# Tuning a nanobody against AF_0307

The starting design is a 121-residue nanobody that sits on a mostly helical patch of AF_0307, an uncharacterized protein from Archaeoglobus fulgidus. All structures and outcomes here are computed predictions, not measurements, and real binding may differ.

Target sequence: GSAVDYILEKNFGDRFVKKEFKLWPYYENIKEVIKWIENESDAVAFSSHTARLFDSTLLERRGIKIIPIIFVRHPIIRIHSAYHYERKQVDIFRPGPVIARNTDFKGYVEIRLAIPRQEFNVSNFHVFRLADMLHGEKNMKPLEKALIALKRLPFIGLVEEFEKSMTKLEETVREYFPEFKASVIRTNVQFSPDMPLEERLKIIKNEVGKDFYKKLMEINEEDMVLWEKVVDMYKEGF

Starting nanobody: EVQLLESGGGEVQPGGSLRLSCAASGFTFSNYAISWYRQAPGKQREWVSTISSGGSTWYAESVKGRFTISRDNAKNTLYLQMSSLRAEDTAVYYCAKLSYRYGSSTWYDYWGQGTLVTVKP

Residues are numbered sequentially along each chain, not by an antibody scheme. The binder's CDR2 loop lays W58 across a hydrophobic patch formed by target P95, V98, I99, I111 and I115. Nearby, binder T50 rests on target A114, and the framework residue W47 covers target I115 and P116. Binder S53 and Y100 hydrogen bond to target E110, while S56 and Y108 bond to the target backbone at N102 and A114, respectively. From CDR3, L98, Y100 and W107 gather around target L113, and Y102 reaches target E222.

Each step mutates the reference, meaning the best design so far.

Step 1. Problem: What happens when T50Q puts a longer polar side chain into CDR2? Solution: The modelled interface deteriorates severely, and the starting design remains the reference. Threonine sits against target A114, but with glutamine the nanobody can no longer be placed reliably. Glutamine may be too long or too polar for this spot, though there are no trustworthy new contacts to confirm that.

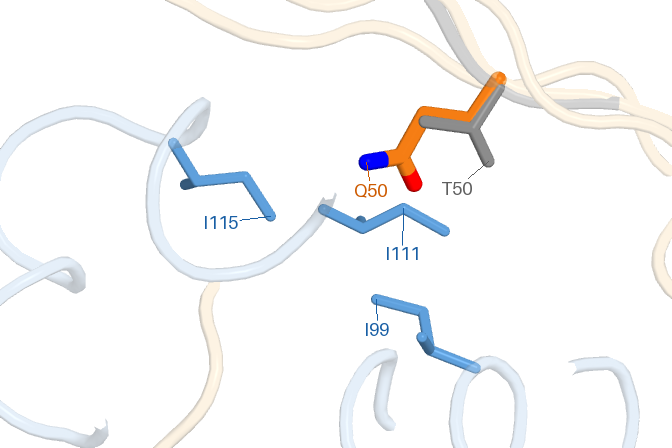
T50Q near target I99, I111 and I115, with the old binder overlaid on the new pose, the old side chain in gray, the new one in orange and target residues in blue. Dashes in these pictures mark polar contacts in a single prediction; the text goes by what most predictions agree on, which may be fewer bonds.

Step 2. Problem: How does the binder respond to W58N in CDR2 together with R101T in CDR3? Solution: The pair is predicted to be probably damaging and is dropped. Where tryptophan spans the hydrophobic patch, the small, polar asparagine reaches only target I111. Binder Y100 also loses its hydrogen bond to target E110, although binder Y37 gains one to the backbone of target A114. Position 101 has no stable contact in either form, so lost coverage at 58 is the likelier cause.

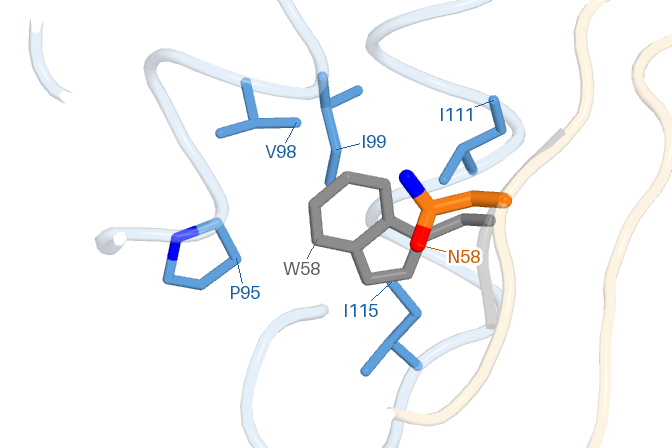
W58N beside target P95, V98, I99, I111 and I115.

Step 3. Problem: What does Y102M, trading a CDR3 ring for a flexible chain, do? Solution: It is predicted to be tolerated, with no real gain, so tyrosine stays. Methionine touches target E221, giving up tyrosine's contacts with target N124, I219 and E222, including the hydrogen bond to E222. Binder L98 and Y108 also stop packing against target A114. That so much shifts to so little effect suggests the tyrosine's contacts are not essential.

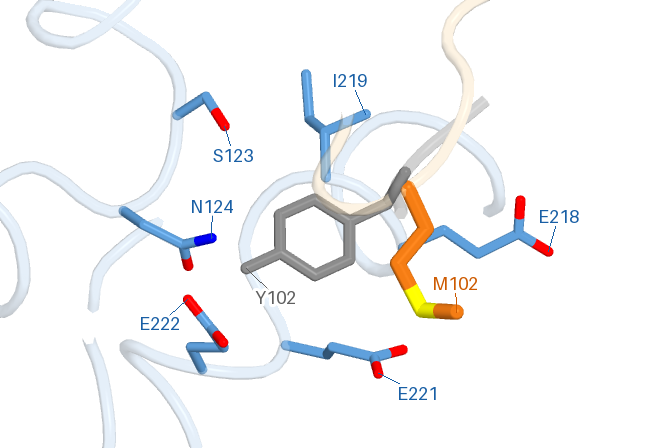
Y102M among target S123, N124, E218, I219, E221 and E222.

Step 4. Problem: How does a branched aliphatic side chain fare in CDR2, with W58I? Solution: The modelled interface improves, and this design becomes the reference. Isoleucine keeps hold of target I99, I111 and I115 but lets go of P95 and V98, while binder S52 slips off target E110. A nonpolar side chain that fits well against the target's isoleucines seems to matter more than sheer reach.

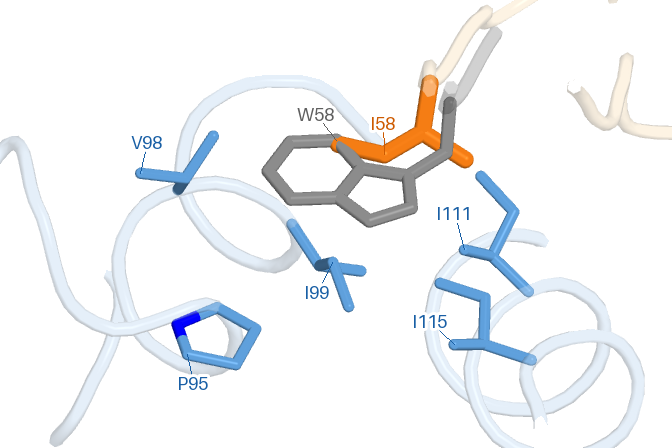
W58I with target P95, V98, I99, I111 and I115.

Step 5. Problem: What follows from I58N in CDR2 combined with K97A in CDR3? Solution: The result is expected to be a weaker binder, with some doubt, and I58 stays. Asparagine again touches only target I111, losing I99 and I115, and position 97 has no lasting contact before or after. Asparagine is not much smaller than isoleucine, which points to polarity as the trouble, though K97A could contribute indirectly.

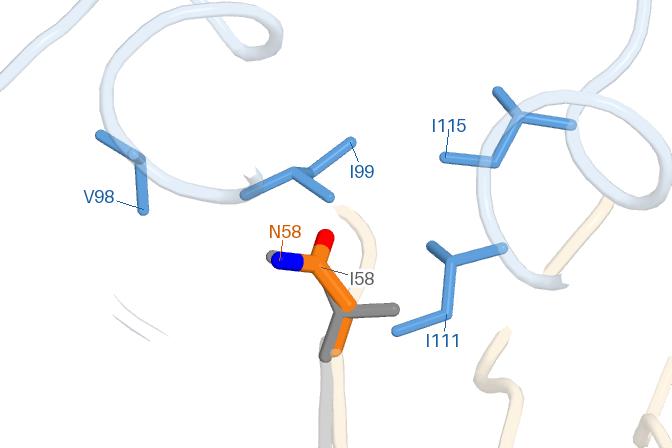
I58N next to target V98, I99, I111 and I115.

Step 6. Problem: What is the joint effect of T50V and I58Y in CDR2 and R101T in CDR3? Solution: The combination is predicted to be advantageous, and all three mutations enter the reference. Valine resembles threonine with a methyl in place of the hydroxyl, and it touches target I111 as well as A114. Tyrosine regains target P95 and V98 while keeping the isoleucines covered. Binder S56 adds a hydrogen bond to target T103, and position 101 still makes no stable contact. Fuller hydrophobic packing is a plausible explanation, but no single mutation can take the credit.

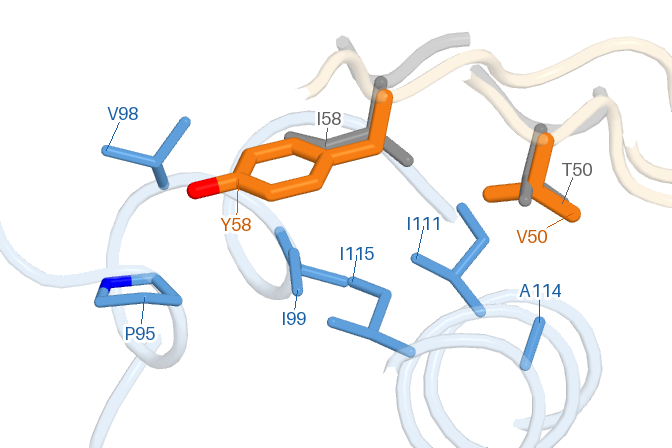
I58Y and T50V with target P95, V98, I99, I111, A114 and I115.

Step 7. Problem: What if V50A shortens the CDR2 side chain while T101R restores the CDR3 arginine? Solution: The modelled interface deteriorates slightly, so V50 and T101 are retained. Alanine only grazes target I111 and A114, and the hydrogen bond from binder S56 to target T103 disappears. With neither residue at 101 engaging the target, underfilled space at 50 is the simplest reading, though the two mutations are not separated.

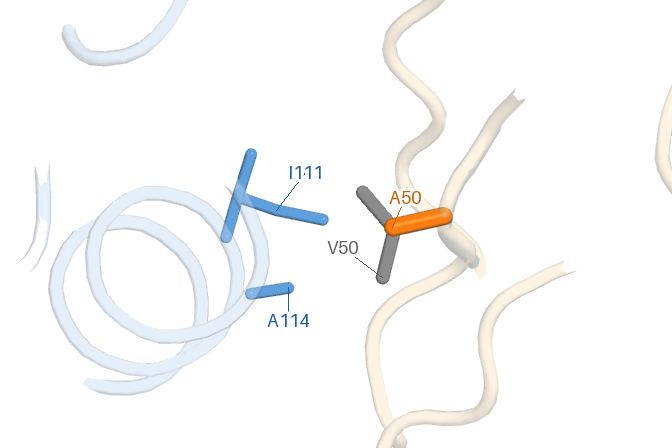
V50A facing target I111 and A114.

Step 8. Problem: How does CDR3 take a proline and a lysine, through Y102P and S105K? Solution: The modelled interface is about as good as before, and the reference stands. In this reference, Y102 already lacks any consistent contact. Proline touches target E218 to no evident benefit, and neither serine nor lysine at 105 settles on the target.

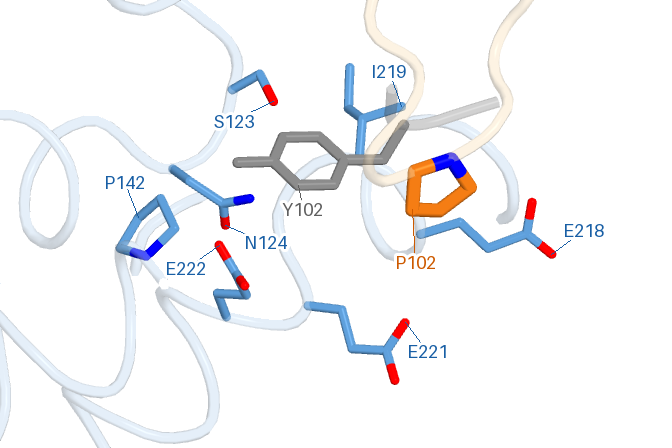
Y102P with nearby target residues, including E218, I219, E221 and E222.

Step 9. Problem: What comes of making one CDR2 residue larger and another smaller, with S53Y and Y58T? Solution: This design is expected to be a far weaker binder and is set aside. No dependable binding arrangement emerges, so only the old contacts offer clues. S53 hydrogen bonds to target E110 through both backbone and side chain, a close fit that a bulky ring could disrupt. Threonine at 58 would probably cover less of the hydrophobic patch. Either mutation, or both, could be responsible.

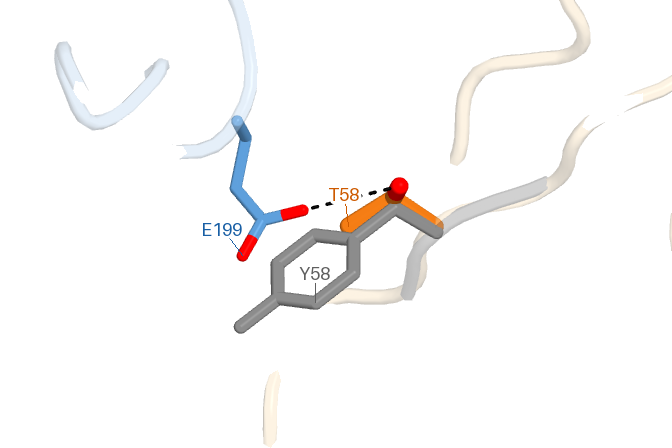
Y58T with target E199, the old binder overlaid on the new pose.

Step 10. Problem: What do two arginines in CDR3, Y102R and S105R, bring? Solution: The modelled interface improves slightly, and both are carried into the new reference. Neither position holds a stable contact before or after, so contacts do not explain the gain. Longer-range attraction to acidic target residues such as E119 and E222 is possible, but remains a guess.

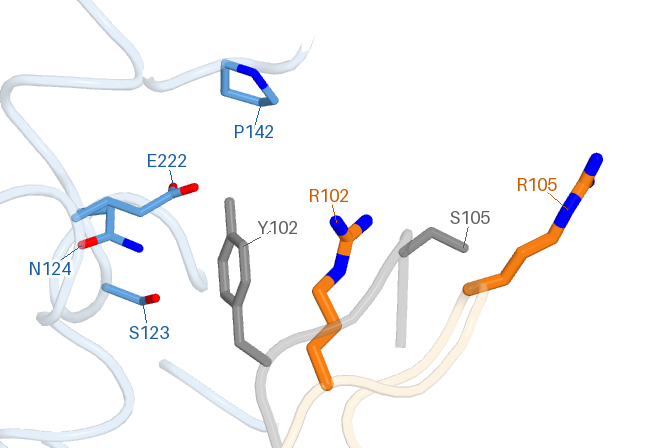
Y102R and S105R near target S123, N124, P142 and E222.

Step 11. Problem: Where do N31D in CDR1 and R105K and T106P in CDR3 leave the design? Solution: They are predicted to be tolerated, without benefit, and are not kept. Residue 31 only brushes target E110 in either form, and 105 and 106 make no firm contact. Binder Y37 picks up target P116, while binder S56 and W107 lose their packing with target T103 and S123, respectively. These small shifts may offset each other.

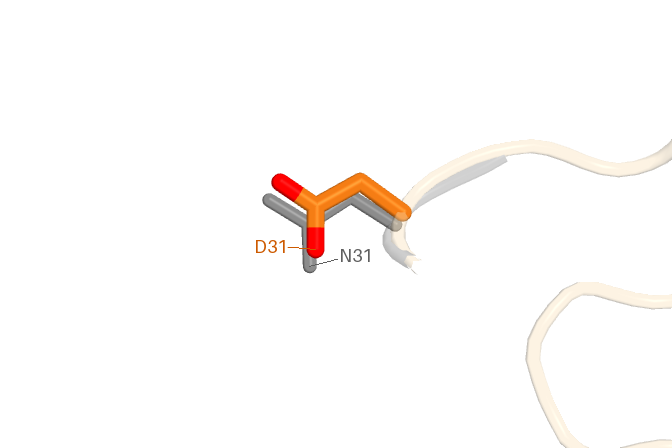
N31D, with no target residue close enough to draw.

Step 12. Problem: How do the framework mutations Q44E, S83N and A87P play out? Solution: Predicted binding is essentially unchanged, as is the reference. None of these positions engages the target before or after, which fits the neutral result. Binder S56 stops packing against target T103, at no apparent cost.

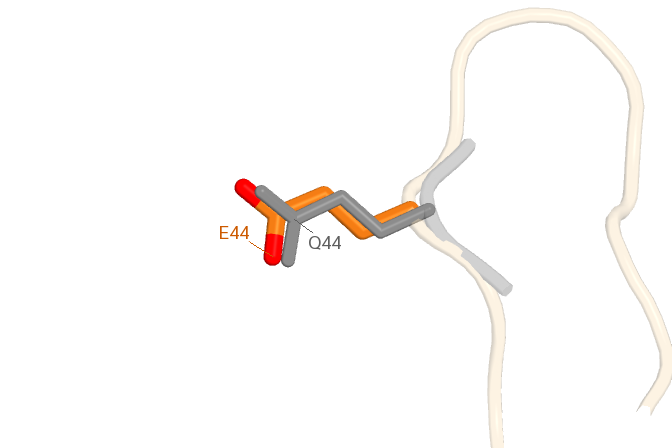
Q44E, with no target residue within drawing range.

Step 13. Problem: What about E1Q at the binder's N terminus, paired with N31D in CDR1? Solution: The modelled interface holds level, and neither mutation is adopted. Residue 1 makes no stable contact, and residue 31 still just skims target E110. Elsewhere, binder R102 forms a salt bridge with target E222 and binder Y100 reaches target I219, while binder S56 loses its packing with target T103. A new salt bridge evidently need not mean a better design.

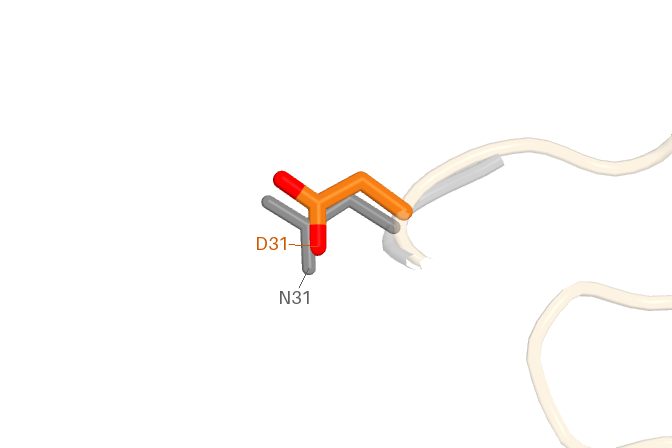
N31D, shown without target residues because none lies near enough.

Step 14. Problem: What results when S30D in CDR1 accompanies R105K and T106P in CDR3? Solution: The set is predicted to be slightly damaging, so the reference stays. K105 gains a salt bridge with target E119 that arginine lacks, and positions 30 and 106 remain without firm contacts. The contacts do not account for the decline. The same CDR3 pair is tolerated in step 11, which casts some suspicion on S30D without isolating it.

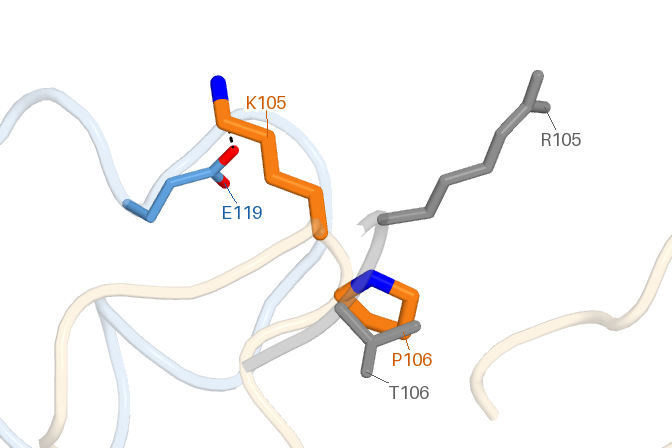
R105K and T106P with target E119.

The best design overall is the one from step 10, carrying T50V, W58Y, R101T, Y102R and S105R. Its interface is modelled with confidence, and it is expected to be a far stronger binder than the starting nanobody.

Final nanobody: EVQLLESGGGEVQPGGSLRLSCAASGFTFSNYAISWYRQAPGKQREWVSVISSGGSTYYAESVKGRFTISRDNAKNTLYLQMSSLRAEDTAVYYCAKLSYTRGSRTWYDYWGQGTLVTVKP

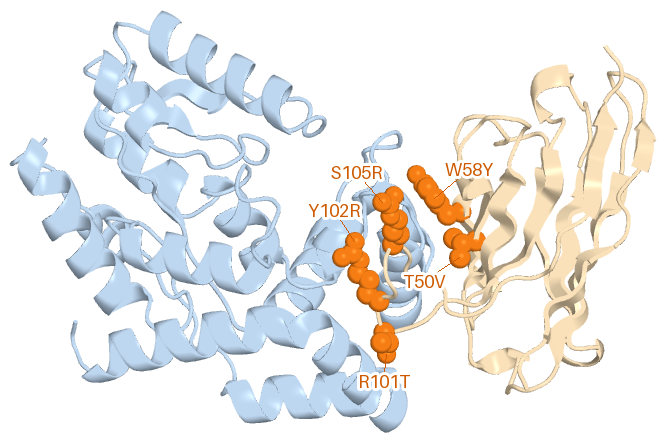
The whole final complex, with the target in pale blue, the binder in pale orange and side chains that differ from the start as orange spheres.

For this target, the predictions favor hydrophobic coverage of the patch around its I99, I111, A114 and I115. Binder position 58 does well with isoleucine or, in the best combination, tyrosine. Position 50 appears to suit a compact nonpolar side chain such as valine.

Around that core, the best model keeps a small hydrogen-bonding serine at binder position 53 for target E110, and uses binder S56 and Y108 to bond to the target backbone. Binder W47 covers target I115 and P116, and the large side chains of binder L98, Y100 and W107 surround target L113. Apart from S53, these residues are never mutated, so their value is inferred from contacts alone. Arginines at binder 102 and 105 together add a small predicted benefit, while the tested framework mutations make little difference.

The predictions argue against glutamine at binder position 50 and, more tentatively, against alanine there, small polar residues at 58 and a bulky ring at 53. They favor a well-fitted hydrophobic core over extra salt bridges at the rim.